The target is a TIGR00295 family protein from Archaea.

Target sequence: MRLSFNESIELLKNAGAHESVINHCLMVSRKSAEIAEKILKNGYKVNVKLCQIGGLLHDIGRAKTHTIFHGVEGAELLKDYPELASIAKRHIGGGITEKEAVIIGLPAEDYQPVTLEEKIVCYADKLVQGEKFADSADDEIKKLSKKLGKNHPSIKRLKKIESELKELMK

Starting nanobody sequence: QVQLQESGGGLVQPGGSLRLSCAASGFTGSNYVMSWVRQAPGEGREWVSSIDSIGGRTYYADSVKGRFTIARDNVKNTLYLLMDSLKSDDTAVYYCARYDDDTGDESWGQGTQVTVSS

Computed backbone of the complex, before any changes:
Amino acid sequence: MRLSFNESIELLKNAGAHESVINHCLMVSRKSAEIAEKILKNGYKVNVKLCQIGGLLHDIGRAKTHTIFHGVEGAELLKDYPELASIAKRHIGGGITEKEAVIIGLPAEDYQPVTLEEKIVCYADKLVQGEKFADSADDEIKKLSKKLGKNHPSIKRLKKIESELKELMK
Amino acid sequence: QVQLQESGGGLVQPGGSLRLSCAASGFTGSNYVMSWVRQAPGEGREWVSSIDSIGGRTYYADSVKGRFTIARDNVKNTLYLLMDSLKSDDTAVYYCARYDDDTGDESWGQGTQVTVSS
């Protein structure tokens, strides 16, 4: 991974991200690194720097669009950094399956977090409400439930990610 | 309720062109994605193209890049698909779809048949 923290800030600014998006990304970067560090201290293999930078850049696509396409746009902006592109592309909700993607108008691919780092950033994003830390993901789950329905598979996937990460952080 | 009505399908020779239209009504949100999705006989649905509501950014499946153009007219609430250099593999029912990014609501039209045949 070749992108420094300061270079990543400049990338957000140069892409045209609004200050509120940059501030949100700073909070997600911090939370992602915290979660990754705790998991690392518990003896599990995790790339803390990738989580830090991945969290910082996860929403870079919001410089181009605020629709569901911001993940795809972010991945394109990060195409020279495949691991970061994957984090950005796979952070929405609890992930989006290929079948779900076709229905909502995204390119027909699987957008589910796969790596531990991808799961950490996806989850950390739900612990940040705008530009402030939240104590839990409950408020974000409520928002997703209103948008998608309480039993939508993406919400179930997010809760599964939460459970997995909490186990690793014990 | 959201209503989507496709038109413009028909029979065309390989290499020919068609323009599909989708008239949209009954929605009030401003944060949405509109898409063309096609289904050939005996096949699953295949995503073709999408356009977002705000920036007018467009997206295409690899199979249609360079040949198809998605466009919208926000005054008329109409989505278009301009199809050039049509191939027999493009034969399908083409559906217009709308995904409301704020509510998660999905809306689909009834489809319009495109047949590419000598």
């Amino acid at each position: 991974m070749r992108l420094s923290f300061n270079e990543s800030i400049e990338l957000l600014k140069n892409a045209g991200a609004h200050e509120s998006v940059i501030n949100h990304c700073l909070m997600v970067s911090r939370k992602s690194a915290e979660i990754a560090e705790k998991i690392l201290k518990n003896g599990y293999k995790v790339n803390v720097k990738l989580c830090q930078i991945g969290g910082l850049l996860h929403d870079i696509g919001r410089a181009k669009t605020h629709t569901i396409f911001h993940g795809v746009e972010g991945a394109e902006l990060l195409k020279d950094y495949p691991e970061l592109a994957s984090i950005a592309k796979r952070h929405i909700g609890g992930g989006i399956t290929e079948k779900e993607a076709v229905i909502i108008g995204l390119p027909a691919e699987d957008y589910q977090p796969v790596t531990l780092e991808e799961k950490i950033v996806c989850y950390a994003d739900k612990l940040v409400q705008g530009e402030k830390f939240a104590d839990s993901a409950d408020d974000e789950i409520k928002k997703l439930s209103k948008k998608l329905g309480k039993n939508h598979p993406s919400i179930k996937r997010l809760k599964k990610i939460e459970s997995e990460l909490k186990e690793l952080m014990k | 309720q959201v209503q989507l009505q496709e038109s413009g399908g028909g029979l065309v020779q390989p290499g020919g062109s068609l323009r599909l239209s989708c008239a949209a009504s009954g929605f009030t949100g401003s944060n949405y994605v509109m898409s063309w999705v096609r289904q050939a006989p005996g096949e699953g649905r295949e995503w073709v193209s999408s356009i977002d509501s705000i920036g007018g950014r467009t997206y295409y499946a690899d199979s249609v890049k360079g040949r198809f153009t998605i466009a919208r007219d926000n005054v008329k609430n109409t989505l278009y698909l301009l199809m050039d250099s049509l191939k027999s593999d493009d034969t399908a029912v083409y559906y217009c779809a709308r995904y409301d990014d704020d509510t998660g609501d999905e809306s689909w039209g009834q489809g319009t048949q495109v047949t590419v045949s000598s």

All structures and binding changes here come from computational prediction, and none is a laboratory measurement.

The first variant changes the binder's valine 33 to aspartate, in CDR1, and predicted affinity falls sharply. In the starting design, Val33 rests against the ring of the target's Phe69. With aspartate, the nanobody cannot be placed reliably on the target. A likely reason is the cost of stripping water from a carboxylate to set it against an aromatic face. The starting design remains the running best.

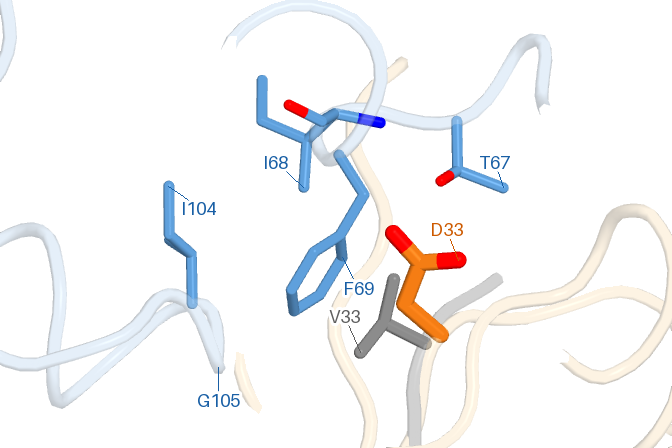
Valine 33 to aspartate, overlaid on the earlier pose, with the old side chain in gray, the new one in orange and target residues, including Ile68, Phe69 and Ile104, in blue. Throughout, dashed lines are the polar contacts of just the one model drawn; a bond that most other predictions lack is treated as absent in the text.

Changing tyrosine 99 to aspartate, in CDR3, is expected to give a much weaker binder. The tyrosine lies against the target's Ile104, while the variant has no dependable binding arrangement. Aspartate is probably too short and too polar to cover that hydrophobic side chain, and Tyr99 stays.

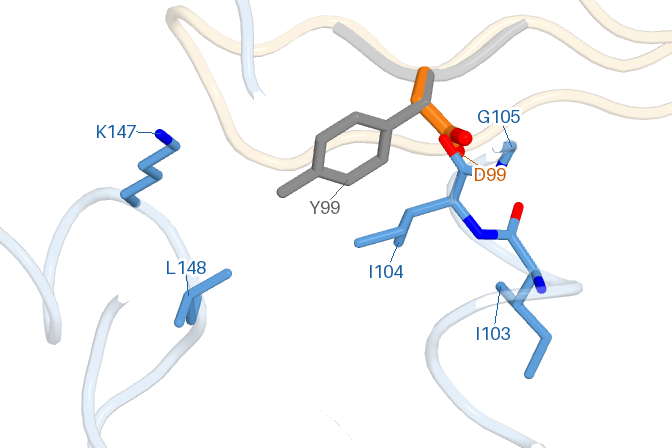
Tyrosine 99 to aspartate, overlaid on the earlier pose, with target residues Ile103, Ile104 and Lys147.

With serine 50 to methionine, in CDR2, predicted affinity falls steeply. Ser50 does two jobs, touching the target's Phe69 and hydrogen bonding to the backbone of its Gly105. Methionine lacks the hydroxyl and needs much more room, either of which could explain why no convincing complex emerges. The replacement is dropped.

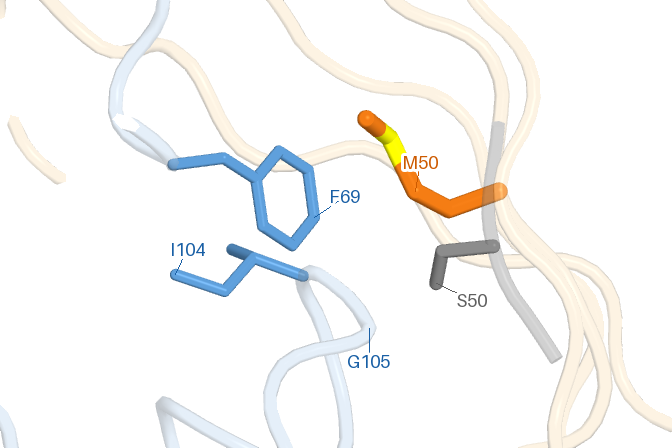
Serine 50 to methionine, with target residues Phe69, Ile104 and Gly105.

A variant pairing tyrosine 32 to valine, in CDR1, with serine 50 to threonine is expected to be a far weaker binder. Tyr32 only grazes the target's Thr67. Threonine keeps a hydroxyl that could reach the target's Gly105, but its extra methyl may crowd the site. The modelled complex is too uncertain to check this, and the loss cannot be assigned to either replacement alone. Neither is kept.

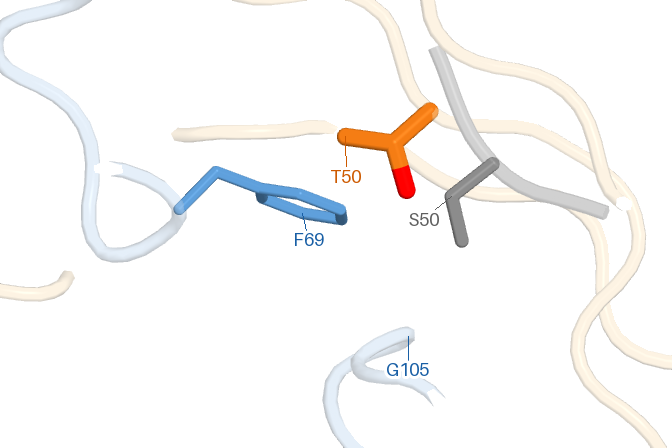
Serine 50 to threonine, with target residues Phe69 and Gly105.

Serine 50 to tyrosine and arginine 57 to tyrosine, both in CDR2, together lower predicted affinity greatly. Arg57 lies against the target's Lys64 and forms a salt bridge with its Glu73. The variant removes that positive charge and puts a large ring where the small Ser50 meets the target's backbone. It has no trustworthy placement, and the two effects cannot be separated, so both original residues stay.

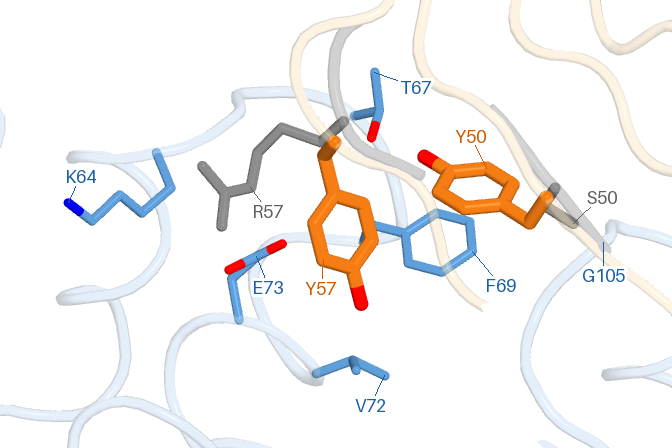
Serine 50 to tyrosine and arginine 57 to tyrosine, overlaid on the earlier pose, with target residues Lys64, Phe69, Glu73 and Gly105.

When the replacement is valine 33 to threonine, predicted affinity falls by a wide margin. Threonine has nearly the shape of valine, with a hydroxyl in place of one methyl, yet the binding arrangement becomes uncertain. Taken with the aspartate result, this suggests that the target's Phe69 needs a nonpolar neighbour here. Val33 is retained.

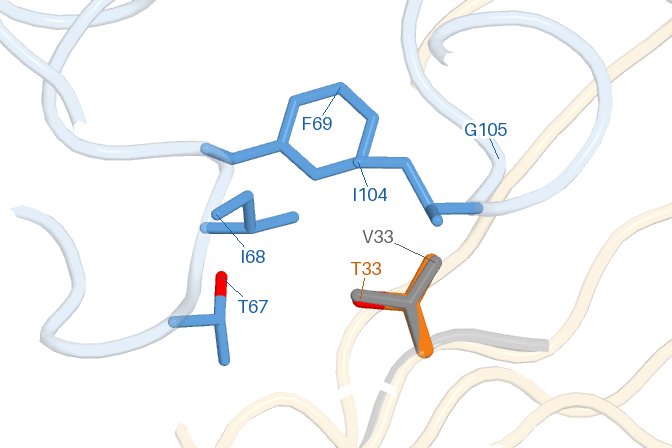
Valine 33 to threonine, overlaid on the earlier pose, with target residues Thr67, Ile68 and Phe69.

In CDR3, aspartate 101 to leucine is expected to make a much weaker binder. Asp101 sits against the target's Thr67 and Ile68 and hydrogen bonds to the Ile68 backbone. It also holds the target's Lys147 through a salt bridge and a hydrogen bond from its own backbone. Leucine gives up the side chain's polar interactions, apparently without enough in return, and no reliable complex is predicted. The starting design is still the running best.

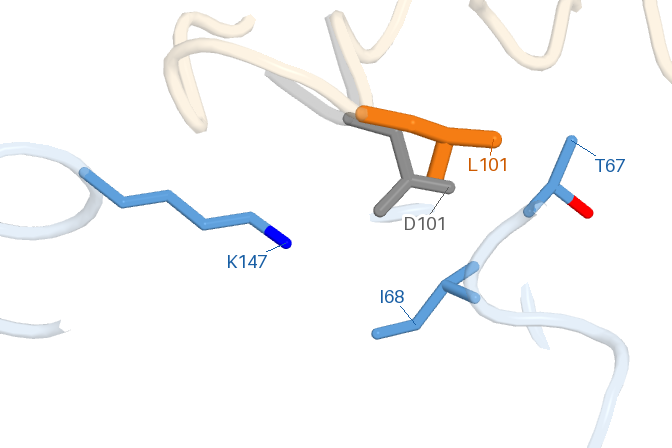
Aspartate 101 to leucine, overlaid on the earlier pose, with target residues Thr67, Ile68 and Lys147.

The next variant combines aspartate 101 to phenylalanine with aspartate 105 to proline, both in CDR3, and predicted affinity rises sharply. Phe101 loses the salt bridge and the hydrogen bond to the target's Ile68, but keeps its backbone bond to Lys147. Its ring covers the target's Thr67 and Ile68 and extends to His70 and Ile92, so a broad aromatic surface may repay the lost polar interactions where leucine could not.

Pro105 brushes the target's Lys147, whereas Asp105 had no lasting contact, and it may stiffen the loop. Elsewhere, the binder's Asn31 gains contact with the target's His66, and its Val33 and Tyr99 both reach Ile68. The gain belongs to the pair, and this variant becomes the running best.

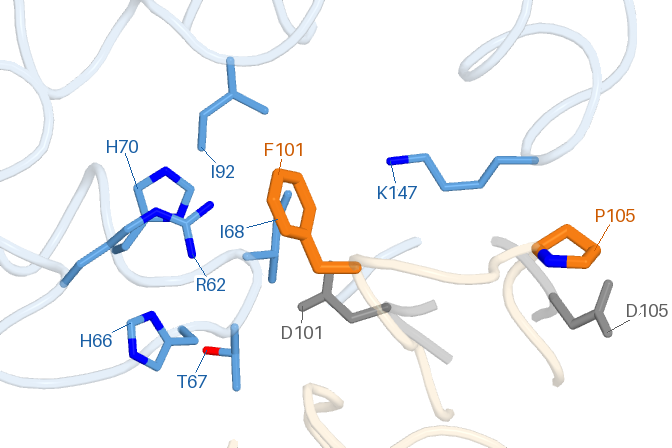
Aspartate 101 to phenylalanine and aspartate 105 to proline, with target residues Thr67, Ile68, His70, Ile92 and Lys147.

Reverting phenylalanine 101 to aspartate, with Pro105 left in place, makes predicted affinity fall far below that of the running best. The ring that spanned the target's Thr67, Ile68, His70 and Ile92 is gone, and the nanobody no longer settles into a clear position. Phe101 therefore matters in this loop and is kept. Proline alone does not deliver the gain, though it may still assist the ring.

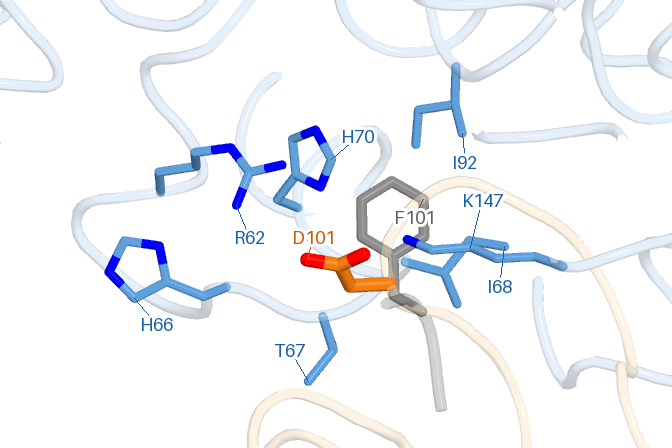
Phenylalanine 101 to aspartate, with target residues Thr67, Ile68, His70 and Ile92.

The variant carrying serine 50 to valine is expected to be a much weaker binder. Valine is only modestly larger than serine, but it is branched and cannot make the side-chain hydrogen bond to the target's Gly105. As with every other replacement here, the complex is poorly defined. The site seems to need both small size and a hydroxyl, and Ser50 stays.

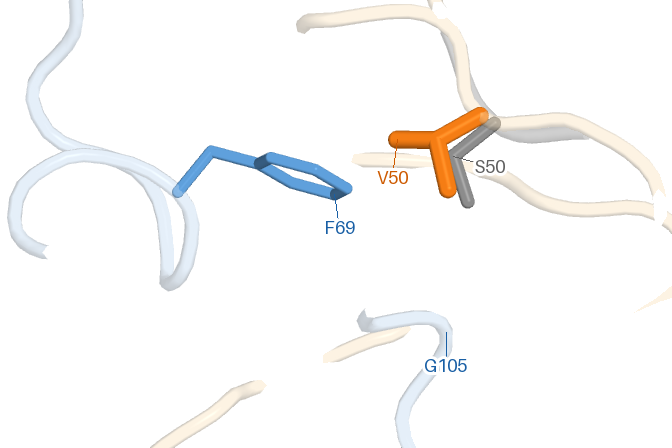
Serine 50 to valine, overlaid on the earlier pose, with target residues Phe69 and Gly105.

With glutamate 106 to threonine, in CDR3, predicted affinity rises. Glutamate simply leans on the target's Ile103. Threonine preserves that contact and adds a hydrogen bond to the Ile103 backbone, a plausible source of the gain. A short, uncharged side chain may also suit this hydrophobic neighbourhood better. Thr106 joins Phe101 and Pro105 in the running best.

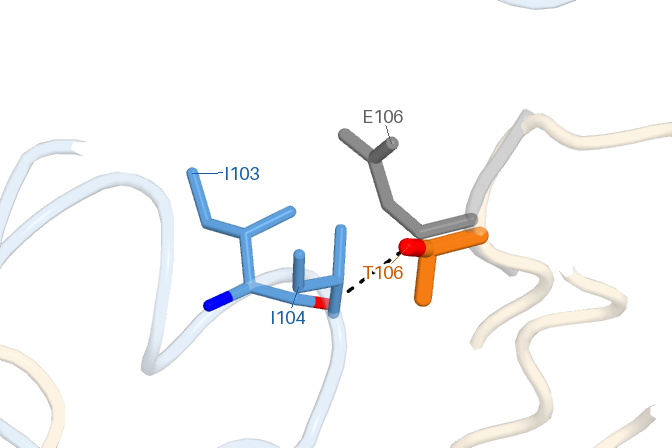
Glutamate 106 to threonine, with target residues Ile103 and Ile104.

Changing tyrosine 59 to methionine, in CDR2, brings a large fall in predicted affinity. Tyr59 sets its ring against the target's Phe69 and Glu73 and hydrogen bonds to that glutamate. Methionine offers neither a flat ring nor a hydroxyl, which may be why the variant has no credible docked arrangement. Tyr59 is retained.

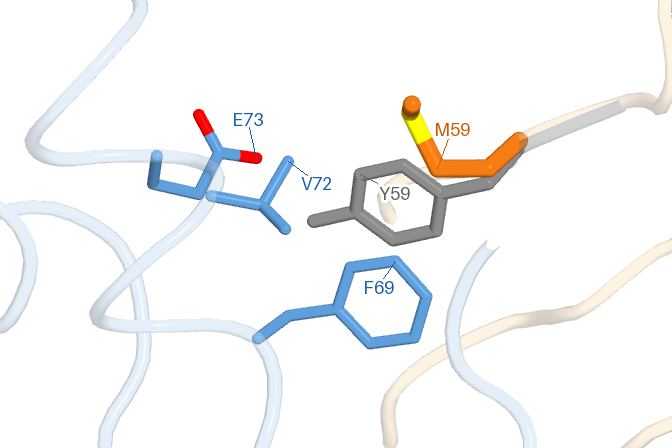
Tyrosine 59 to methionine, overlaid on the earlier pose, with target residues Phe69, Val72 and Glu73.

Arginine 57 to tyrosine, combined with aspartate 102 to glycine in CDR3, leaves predicted affinity about the same. Tyr57 trades the salt bridge with the target's Glu73 for packing against its Lys64, Phe69 and Glu73. Position 102 stays peripheral, with glycine skimming the target's Lys146 as well as Lys147, and the binder's Phe101 loses contact with Ile92. Gains and losses may cancel. The salt bridge appears dispensable in this setting, but neither replacement is carried forward.

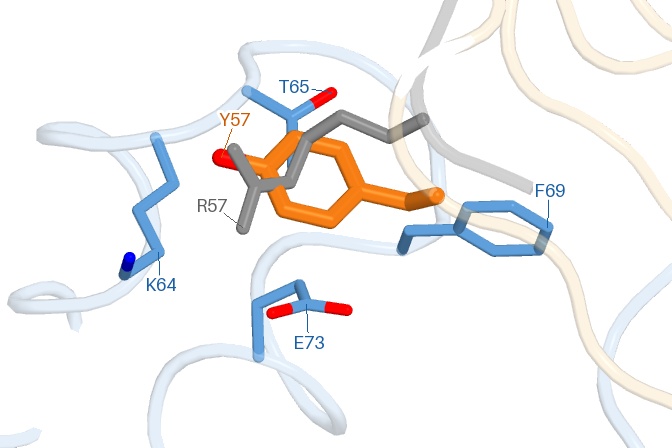
Arginine 57 to tyrosine, with target residues Lys64, Thr65, Phe69 and Glu73.

A variant with tyrosine 59 to leucine and, in CDR3, glycine 104 to glutamine is expected to bind far more weakly. Leucine cannot reproduce the tyrosine's hydrogen bond to the target's Glu73. Gly104 has only a glancing contact with the target's Lys147, but a side chain there could alter the loop's shape. The predicted complex is unreliable and cannot distinguish these causes, although the methionine result suggests that losing Tyr59 could be enough. Both replacements are discarded.

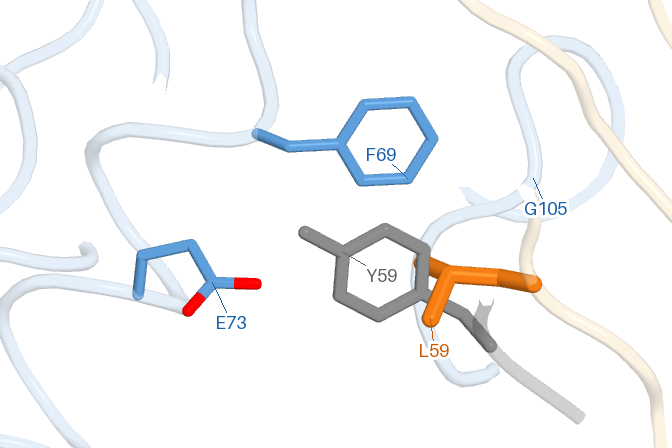
Tyrosine 59 to leucine, with target residues Phe69, Glu73 and Gly105.

When CDR1 carries tyrosine 32 to alanine, predicted affinity rises. Both residues make only marginal contact with the target's Thr67, so contacts at this position do not explain the result. However, the binder's Asn31 now meets Thr67 and its Phe101 rests against the target's Lys147, hinting that removing the ring lets the loops settle differently. Ala32 is carried forward.

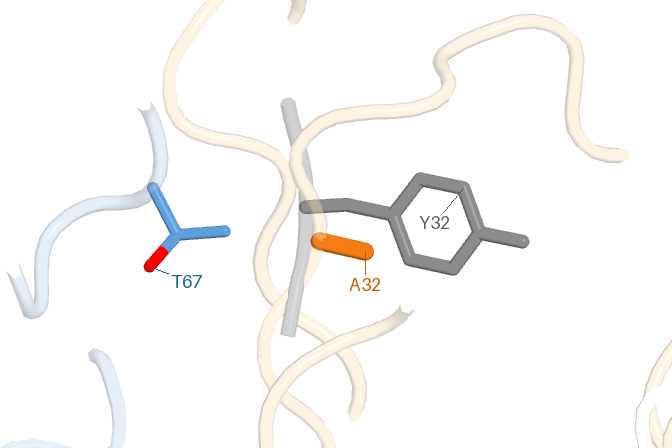
Tyrosine 32 to alanine, with target residue Thr67.

The best design overall carries tyrosine 32 to alanine, aspartate 101 to phenylalanine, aspartate 105 to proline and glutamate 106 to threonine. It is expected to be a much stronger binder than the starting nanobody, and its interface is modelled with confidence.

Final sequence: QVQLQESGGGLVQPGGSLRLSCAASGFTGSNAVMSWVRQAPGEGREWVSSIDSIGGRTYYADSVKGRFTIARDNVKNTLYLLMDSLKSDDTAVYYCARYDFDTGPTSWGQGTQVTVSS

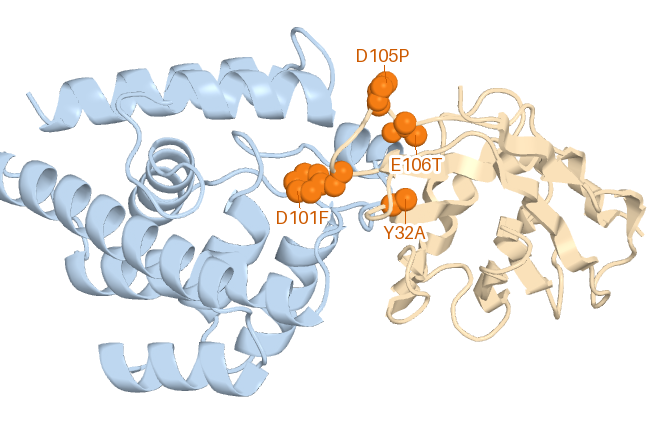
The whole final complex, with the target in pale blue, the binder in pale orange and the side chains that differ from the start as orange spheres.

The predictions favor a binder that covers two stretches of the target, Thr67 to Glu73 and Val102 to Ala108, with nonpolar packing and a few well-placed hydrogen bonds. Around the target's Phe69, they favor a nonpolar valine at binder position 33, a small serine at 50 that bonds to the Gly105 backbone, and a tyrosine at 59 that bonds to Glu73. Position 57 looks more tolerant, and alanine is preferred to tyrosine at 32.

In CDR3, they favor Tyr99 against the target's Ile68, Ile104 and Lys147, and Phe101, accompanied by Pro105, across its Thr67, Ile68 and His70. The binder's Thr106 adds a bond to the Ile103 backbone. Framework residues Val37, Trp47 and Trp108 cover the target's Val102, Ile103 and Pro107 between them, though no variant tests them. The predictions argue against polar residues at binder position 33, anything larger than serine at 50, and giving up the aromatic rings at 59, 99 or 101.